# Mutating a minibinder against ferrous iron transport protein A

The site on ferrous iron transport protein A from Rhodococcus sp. D2-41 poses a mixed chemical problem. A binder must cover hydrophobic side chains, satisfy the backbone of a strand and a glycine-rich turn, and accommodate both basic and acidic residues. All outcomes here are predicted from computer models of the target–binder complex, and neither structures nor binding are measured.

Target sequence: MNLPRRRGGTGLAAAQVGVLVRLGAVEVDGTERLRLAEFGLRPGAVVTVLSHTAGGGRLVGFGANRIVLDRRTAGRLTVEGVA

Starting 94-residue minibinder: NPLDAFKDLPPEERNEAMAEAMVEVMDALEKLAEELEKKGIEANPPIVLVITPDGKGIPHFYPFFSKVTPEAEEEARRTIDEARKRFVERKKAQ

Predicted complex (target, then binder):
């Protein structure tokens, strides 16, 4: 029953729902990085963590945009302290 | 488009329904990705976008997989369509 859950939460994947975070490095593959940047998800962006998926992904809000990221991708977006 | 069922809602209600749908679609795609990885097929769940209709926008989904075969892409498309339909049916029953 108590299988150790891999504590893999880093970056945005570890962010608490309901908080505001500032993105740092966006460490995803080039094509995905470009698409995230087109939606406004680039270093320095401030996003709201609105919800999570069952697998530990995150729904974030950035201005009018809503973006769902799987847990692995969310973990590759570093976050900084709330401003 | 199965999500057209929400287009007549007030903008805020439509945006919330679309965000809920996006989460459920991602849940389904995460399960598909796990199944594909068991078969040795690398898959990442897609990124989706809901544009908030603060006046005139219509929410869009922009799913993509990286590093997937055409077969996996087809299964992902079917998974998305099924999740959308299940979500719409559930919301109509509420």
């Amino acid at each position: 029953m108590n299988l150790p859950r891999r504590r893999g939460g880093t970056g945005l994947a570890a962010a608490q729902v309901g908080v505001l975070v500032r993105l740092g490095a966006v460490e995803v593959d080039g094509t995905e990085r470009l698409r995230l940047a087109e939606f406004g998800l680039r270093p320095g962006a401030v996003v709201t963590v609105l919800s999570h998926t069952a697998g530990g992904g995150r729904l974030v809000g950035f201005g009018a945009n809503r973006i769902v990221l799987d847990r692995r991708t969310a973990g590759r977006l570093t976050v900084e302290g709330v401003a | 488009n199965p999500l057209d069922a929400f287009k007549d809602l007030p903008p805020e209600e439509r945006n919330e329904a679309m965000a809920e749908a996006m989460v459920e679609v991602m849940d389904a795609l995460e399960k598909l990705a796990e199944e594909l990885e068991k078969k040795g097929i690398e898959a990442n769940p897609p990124i989706v976008l809901v544009i908030t209709p603060d006046g005139k926008g219509i929410p869009h989904f922009y799913p993509f997989f990286s590093k997937v075969t055409p077969e996996a892409e087809e299964e992902a498309r079917r998974t998305i369509d099924e999740a959308r339909k299940r979500f719409v049916e559930r919301k109509k029953a509420q």

The binder presents mainly its second helix and first strand to the site. Each trial mutates the reference, meaning the best design so far, and is compared with it.

## Trial 1: Asp27Leu

Asp27Leu, in the second helix, is computed to be strongly unfavorable. The aspartate touches target Ala54 and hydrogen-bonds to its backbone, whereas the mutant yields no reliable complex. Leucine's side chain cannot make that bond, a likely cause of the loss.

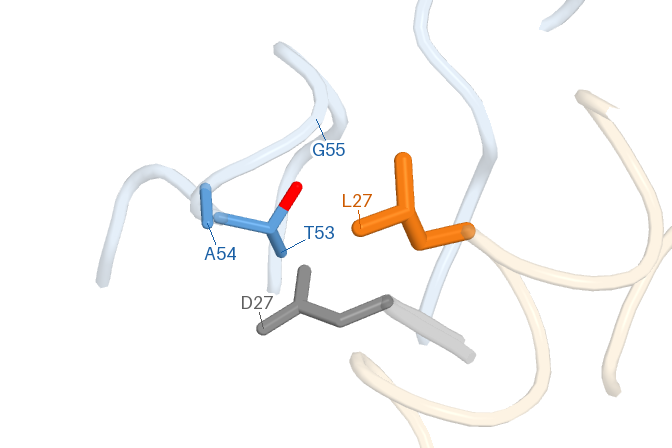
Asp27Leu beside target Thr53, Ala54 and Gly55, with the old side chain gray, the new one orange and target residues blue. The close-ups each come from a single predicted structure, whose polar contacts are dashed; some don't hold up in repeat predictions, and the text doesn't count them.

## Trial 2: Val23Thr/Asp27Gln/Pro45Met

Val23Thr/Asp27Gln/Pro45Met leaves predicted affinity about the same and is not retained. In the second helix, Thr23 keeps valine's contact with target Thr53 but loses Leu59. Gln27 preserves the bond to target Ala54, consistent with a need for polarity rather than charge. In the first strand, Met45 only grazes target Asp70, which proline rests against.

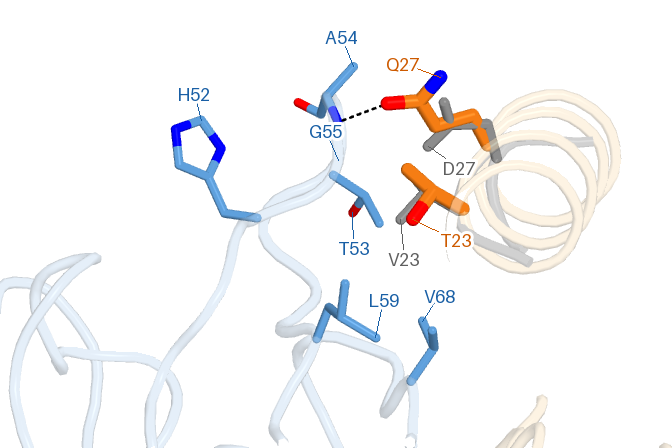
Val23Thr and Asp27Gln near target Thr53, Ala54 and Leu59.

## Trial 3: Leu49Ile

Leu49Ile, in the first strand, is predicted to be harmless, and the reference stands. Leucine lies against target Phe39 and Ile67, while isoleucine instead pairs its backbone with target Val68. Binder Val48 has that role in the reference, so the strand may be able to slide.

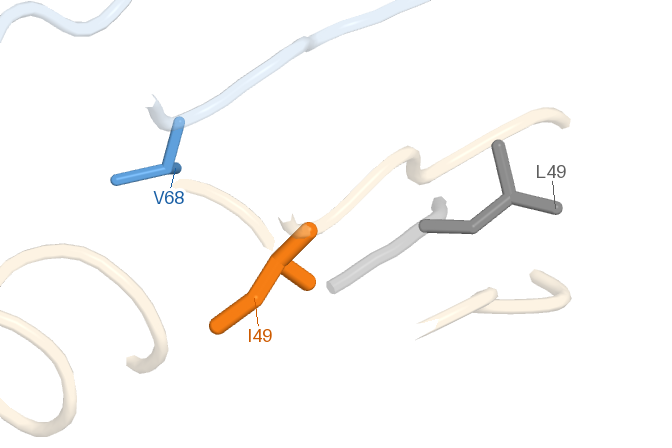
Leu49Ile near target Val68, with the old binder overlaid on the new pose.

## Trial 4: Thr52Ala

Thr52Ala, in the loop after the first strand, is computed to be neutral and is not kept. Threonine touches target Ala64 and hydrogen-bonds to its backbone, whereas alanine makes no lasting contact. The bond appears dispensable, or is offset by binder Leu49 reaching target Val68.

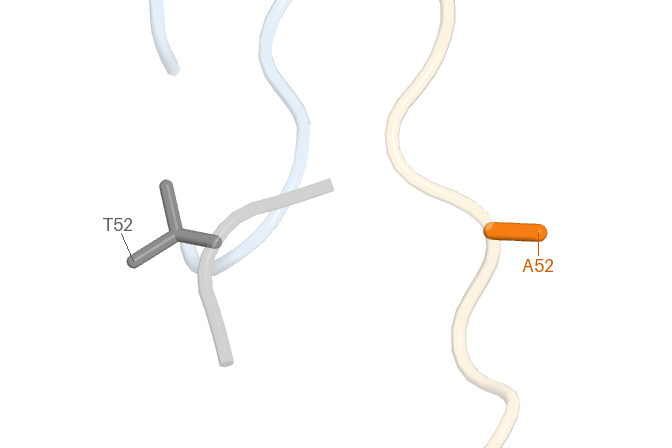
Thr52Ala, with the old binder overlaid on the new pose and no target residue close enough to draw.

## Trial 5: Ala19Leu/Pro45Phe/Pro46Ile

Ala19Leu/Pro45Phe/Pro46Ile outperforms the reference in silico by a wide margin and replaces it. In the second helix, Ala19 hardly reaches target Leu59, while Leu19 lies against target Arg66. In the strand, Phe45 turns proline's simple contact with target Asp70 into backbone hydrogen bonding. Ile46 meets target Leu36, Leu69 and Thr73, where Pro46 has no steady partner.

Proline lacks a backbone NH, so replacing it plausibly helps the strands pair. The pairing also appears to slip by one residue, since Ile46 inherits contacts from binder Ile47. No mutation is tested alone, so credit belongs to the set.

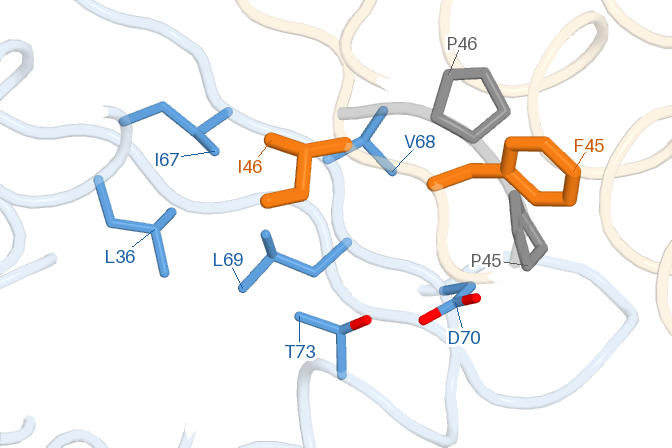
Pro45Phe and Pro46Ile near target Leu36, Leu69, Asp70 and Thr73.

## Trial 6: Ser66Asp

Predicted affinity decreases sharply with the loop mutation Ser66Asp. Serine hydrogen-bonds to target Glu32, but aspartate holds no steady contact. The pose shifts, and binder Met22 leaves target Leu59, Arg66 and Val68. Replacing a hydrogen-bond donor with a negative charge probably repels the glutamate.

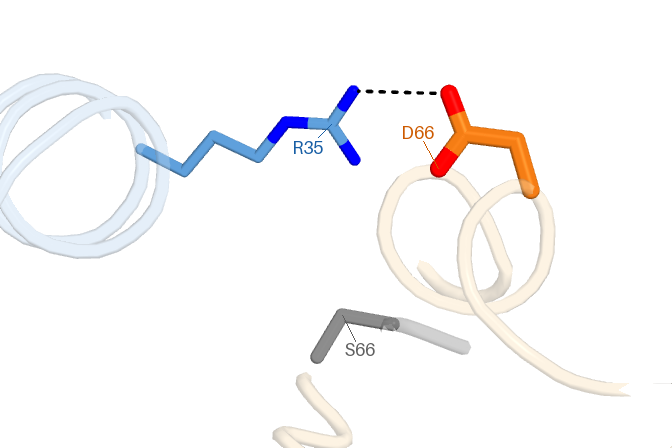
Ser66Asp near target Arg35, with the old binder overlaid on the new pose.

## Trial 7: Leu19Met/Glu30Trp/Phe45Met

Leu19Met/Glu30Trp/Phe45Met is predicted to be very harmful, and no dependable pose emerges. In the reference, Leu19 touches target Arg66 and Phe45 bonds to target Asp70. Glu30, in the second helix, hydrogen-bonds to target Thr53 and the backbone of Gly55, Gly57 and Arg71. Bulky tryptophan is unlikely to reproduce this network, although its effect is not isolated.

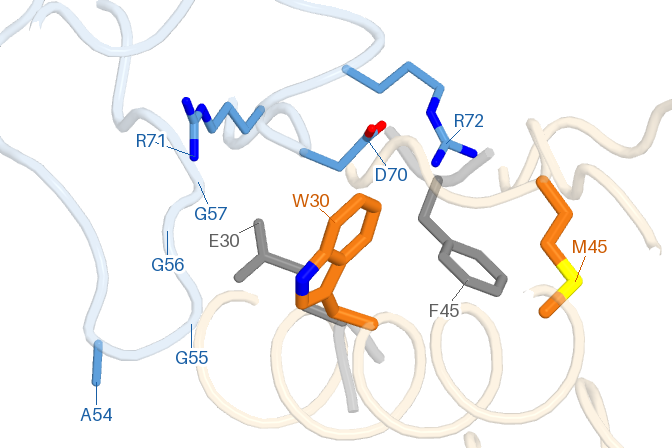
Glu30Trp and Phe45Met near target Gly55, Gly57, Asp70 and Arg71.

## Trial 8: Glu30Asp

Glu30Asp underperforms the reference in silico. Aspartate keeps the bond to target Thr53 and still touches Gly55, but loses glutamate's bonds to the target backbone. With the charge unchanged, shorter reach is the likely cause.

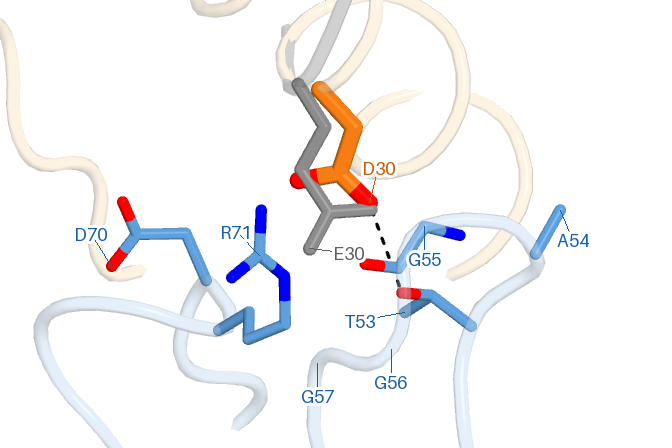
Glu30Asp near target Thr53, Gly55, Gly57 and Arg71.

## Trial 9: Ala43Gln

Ala43Gln, at the start of the first strand, is computed to be unfavorable. Alanine only brushes target Asp70, while Gln43 bonds through its backbone to target Arg72. Binder Ile51 loses contact with target Ala64, but the contacts give no clear reason for the decline.

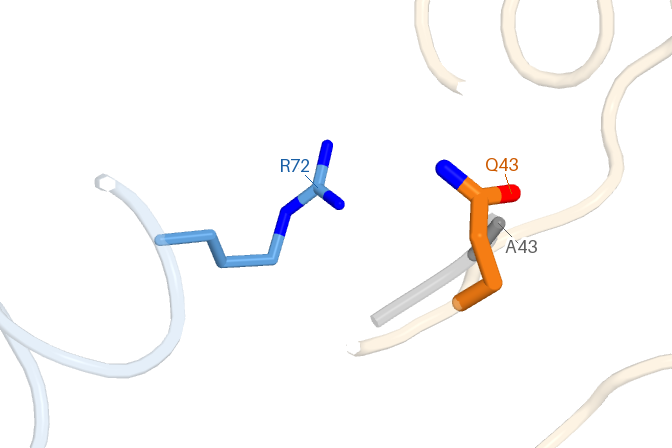
Ala43Gln beside target Arg72.

## Trial 10: Ala76Val

Predicted affinity increases with Ala76Val, in the third helix, and this design becomes the reference. Neither side chain steadily touches the target. Elsewhere, binder Asn44 gains a bond to target Thr73 and binder Glu42 loses its salt bridge with target Arg76. The benefit may be indirect, perhaps through packing within the binder.

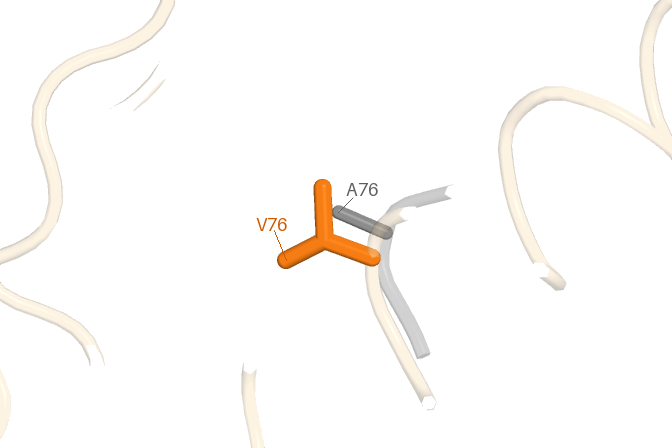
Ala76Val, with no target residue close enough to draw.

## Trial 11: Lys67Asn

The loop mutation Lys67Asn makes little difference in silico and is not carried forward. Lysine sits near the similarly charged target Arg76, whereas asparagine has no lasting contact. Any repulsion relieved is probably weak.

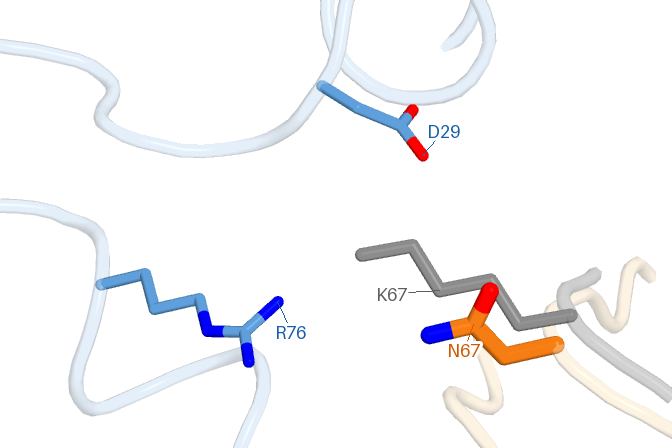
Lys67Asn near target Asp29 and Arg76.

## Trial 12: Ala43Leu

Ala43Leu is predicted to be harmful. Like alanine, leucine scarcely touches target Asp70 and Arg72, while binder Met22, Val23 and Met26 lose contact with target Leu59, Thr53 and Leu69, respectively. Together with the glutamine result, this suggests that position 43 suits a small residue.

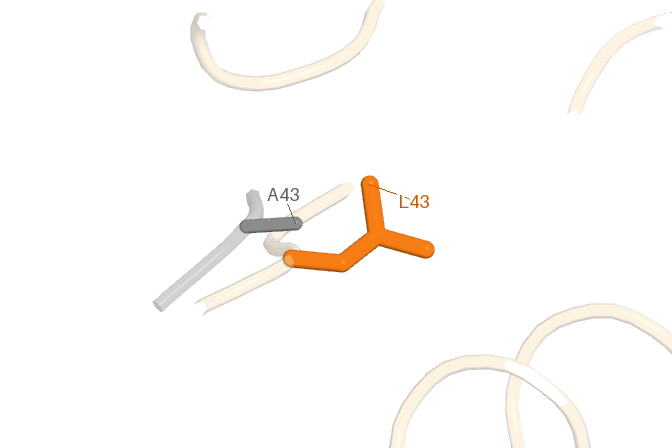
Ala43Leu, with no target residue close enough to draw.

## Trial 13: Phe45Glu

With Phe45Glu, predicted affinity decreases steeply. Glutamate still touches target Asp70, but the backbone hydrogen bonding of Phe45 disappears and the pose shifts. Repulsion between the carboxylates plausibly opens this end of the strand pairing.

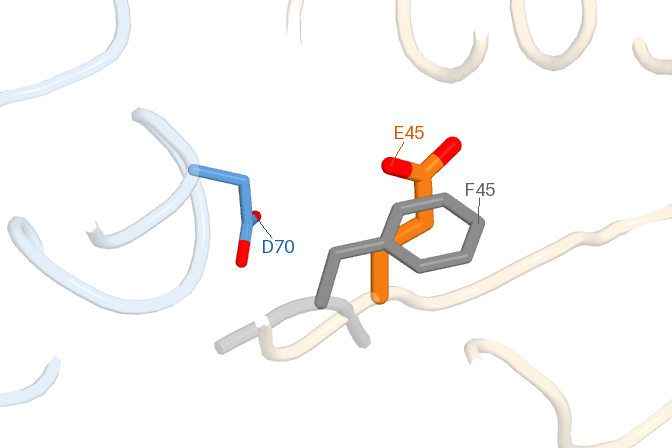
Phe45Glu beside target Asp70.

## Trial 14: Leu49Pro

Leu49Pro underperforms in silico. In this reference, Leu49 pairs its backbone with target Arg66, whereas proline merely rests against that residue. Proline's missing NH and constrained ring probably interrupt the pairing.

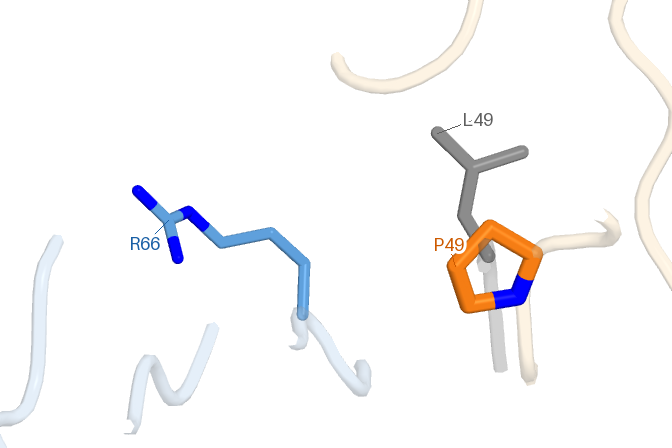
Leu49Pro beside target Arg66.

## Trial 15: Glu30Asp

Glu30Asp, now in the design carrying Val76, is again computed to be unfavorable. Glutamate's hydrogen bonds all disappear, and aspartate only skims target Thr53, Gly55 and Asp70. The repeat supports a need for length at this position.

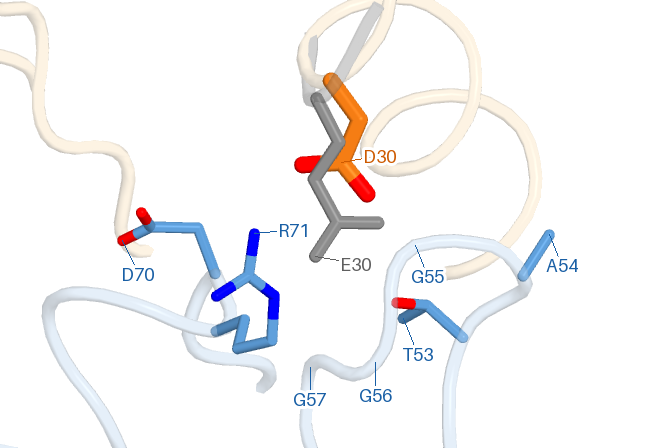
Glu30Asp near target Thr53, Gly55 and Asp70.

## Trial 16: Ile51Glu

Ile51Glu, in the loop after the first strand, is predicted to be helpful and gives the new reference. Glutamate keeps isoleucine's backbone bond with target Ala64 and adds packing and a salt bridge with target Arg66. This charge pairing likely explains the gain, which comes even though binder Met22 loses contact with target Leu59, Arg66 and Ile67.

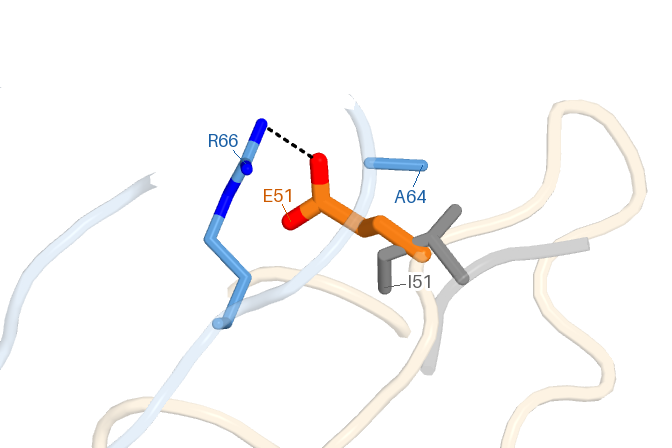
Ile51Glu beside target Ala64 and Arg66.

## Trial 17: Phe64Leu

Predicted affinity decreases with Phe64Leu, in the second strand, so the reference stands. Phenylalanine spans Thr31, Glu32 and Arg35 on a target helix, while leucine reaches only Arg35. The broad ring seems to cover this surface better.

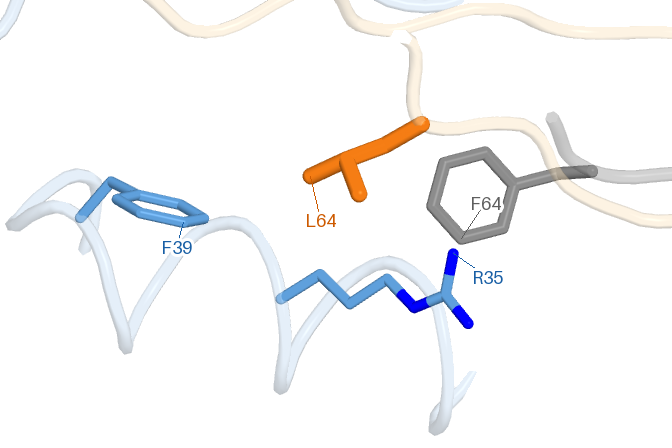
Phe64Leu near target Arg35 and Phe39, with the old binder overlaid on the new pose.

## The best design

The best design comes from trial 16 and carries Ala19Leu/Pro45Phe/Pro46Ile/Ile51Glu/Ala76Val. It far outperforms the starting design in silico, and its interface is modeled with confidence.

Final sequence: NPLDAFKDLPPEERNEAMLEAMVEVMDALEKLAEELEKKGIEANFIIVLVETPDGKGIPHFYPFFSKVTPEAEEEVRRTIDEARKRFVERKKAQ

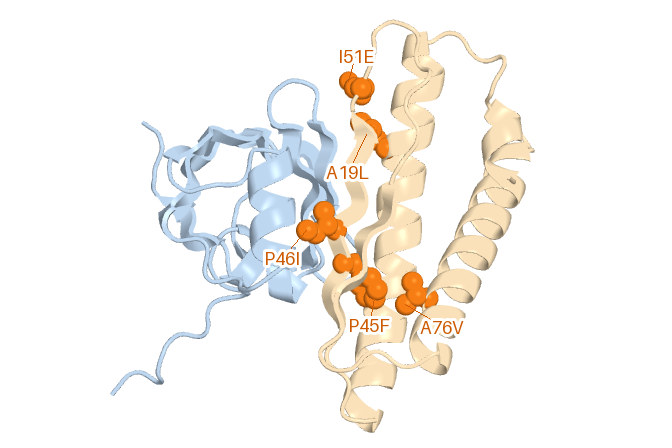
The final complex, with the target pale blue, the binder pale orange and side chains that differ from the start as orange spheres.

## What the target wants from a binder

The predictions favor a proline-free binder strand whose backbone at positions 45, 47 and 49 bonds with target Asp70, Val68 and Arg66. Hydrophobic Ile46 and Val48 on that strand cover target Leu36, Phe39, Ile67 and Leu69. Along the binder helix, Leu19, Met22, Val23 and Met26 supply further nonpolar packing.

Around this core, the models prefer a hydrogen-bonding side chain at binder position 27 and a full-length glutamate at 30 for the target's glycine-rich turn. They also favor glutamate at binder position 51, facing target Arg66, an aromatic ring at 64, alanine at 43 and, away from the interface, valine at 76.

Negative charge appears useful only where the target complements it. The predictions argue against acids at binder positions 45 and 66, which face target Asp70 and Glu32, and against leucine at 27 or 64, aspartate at 30, larger residues at 43 and proline within the paired strand.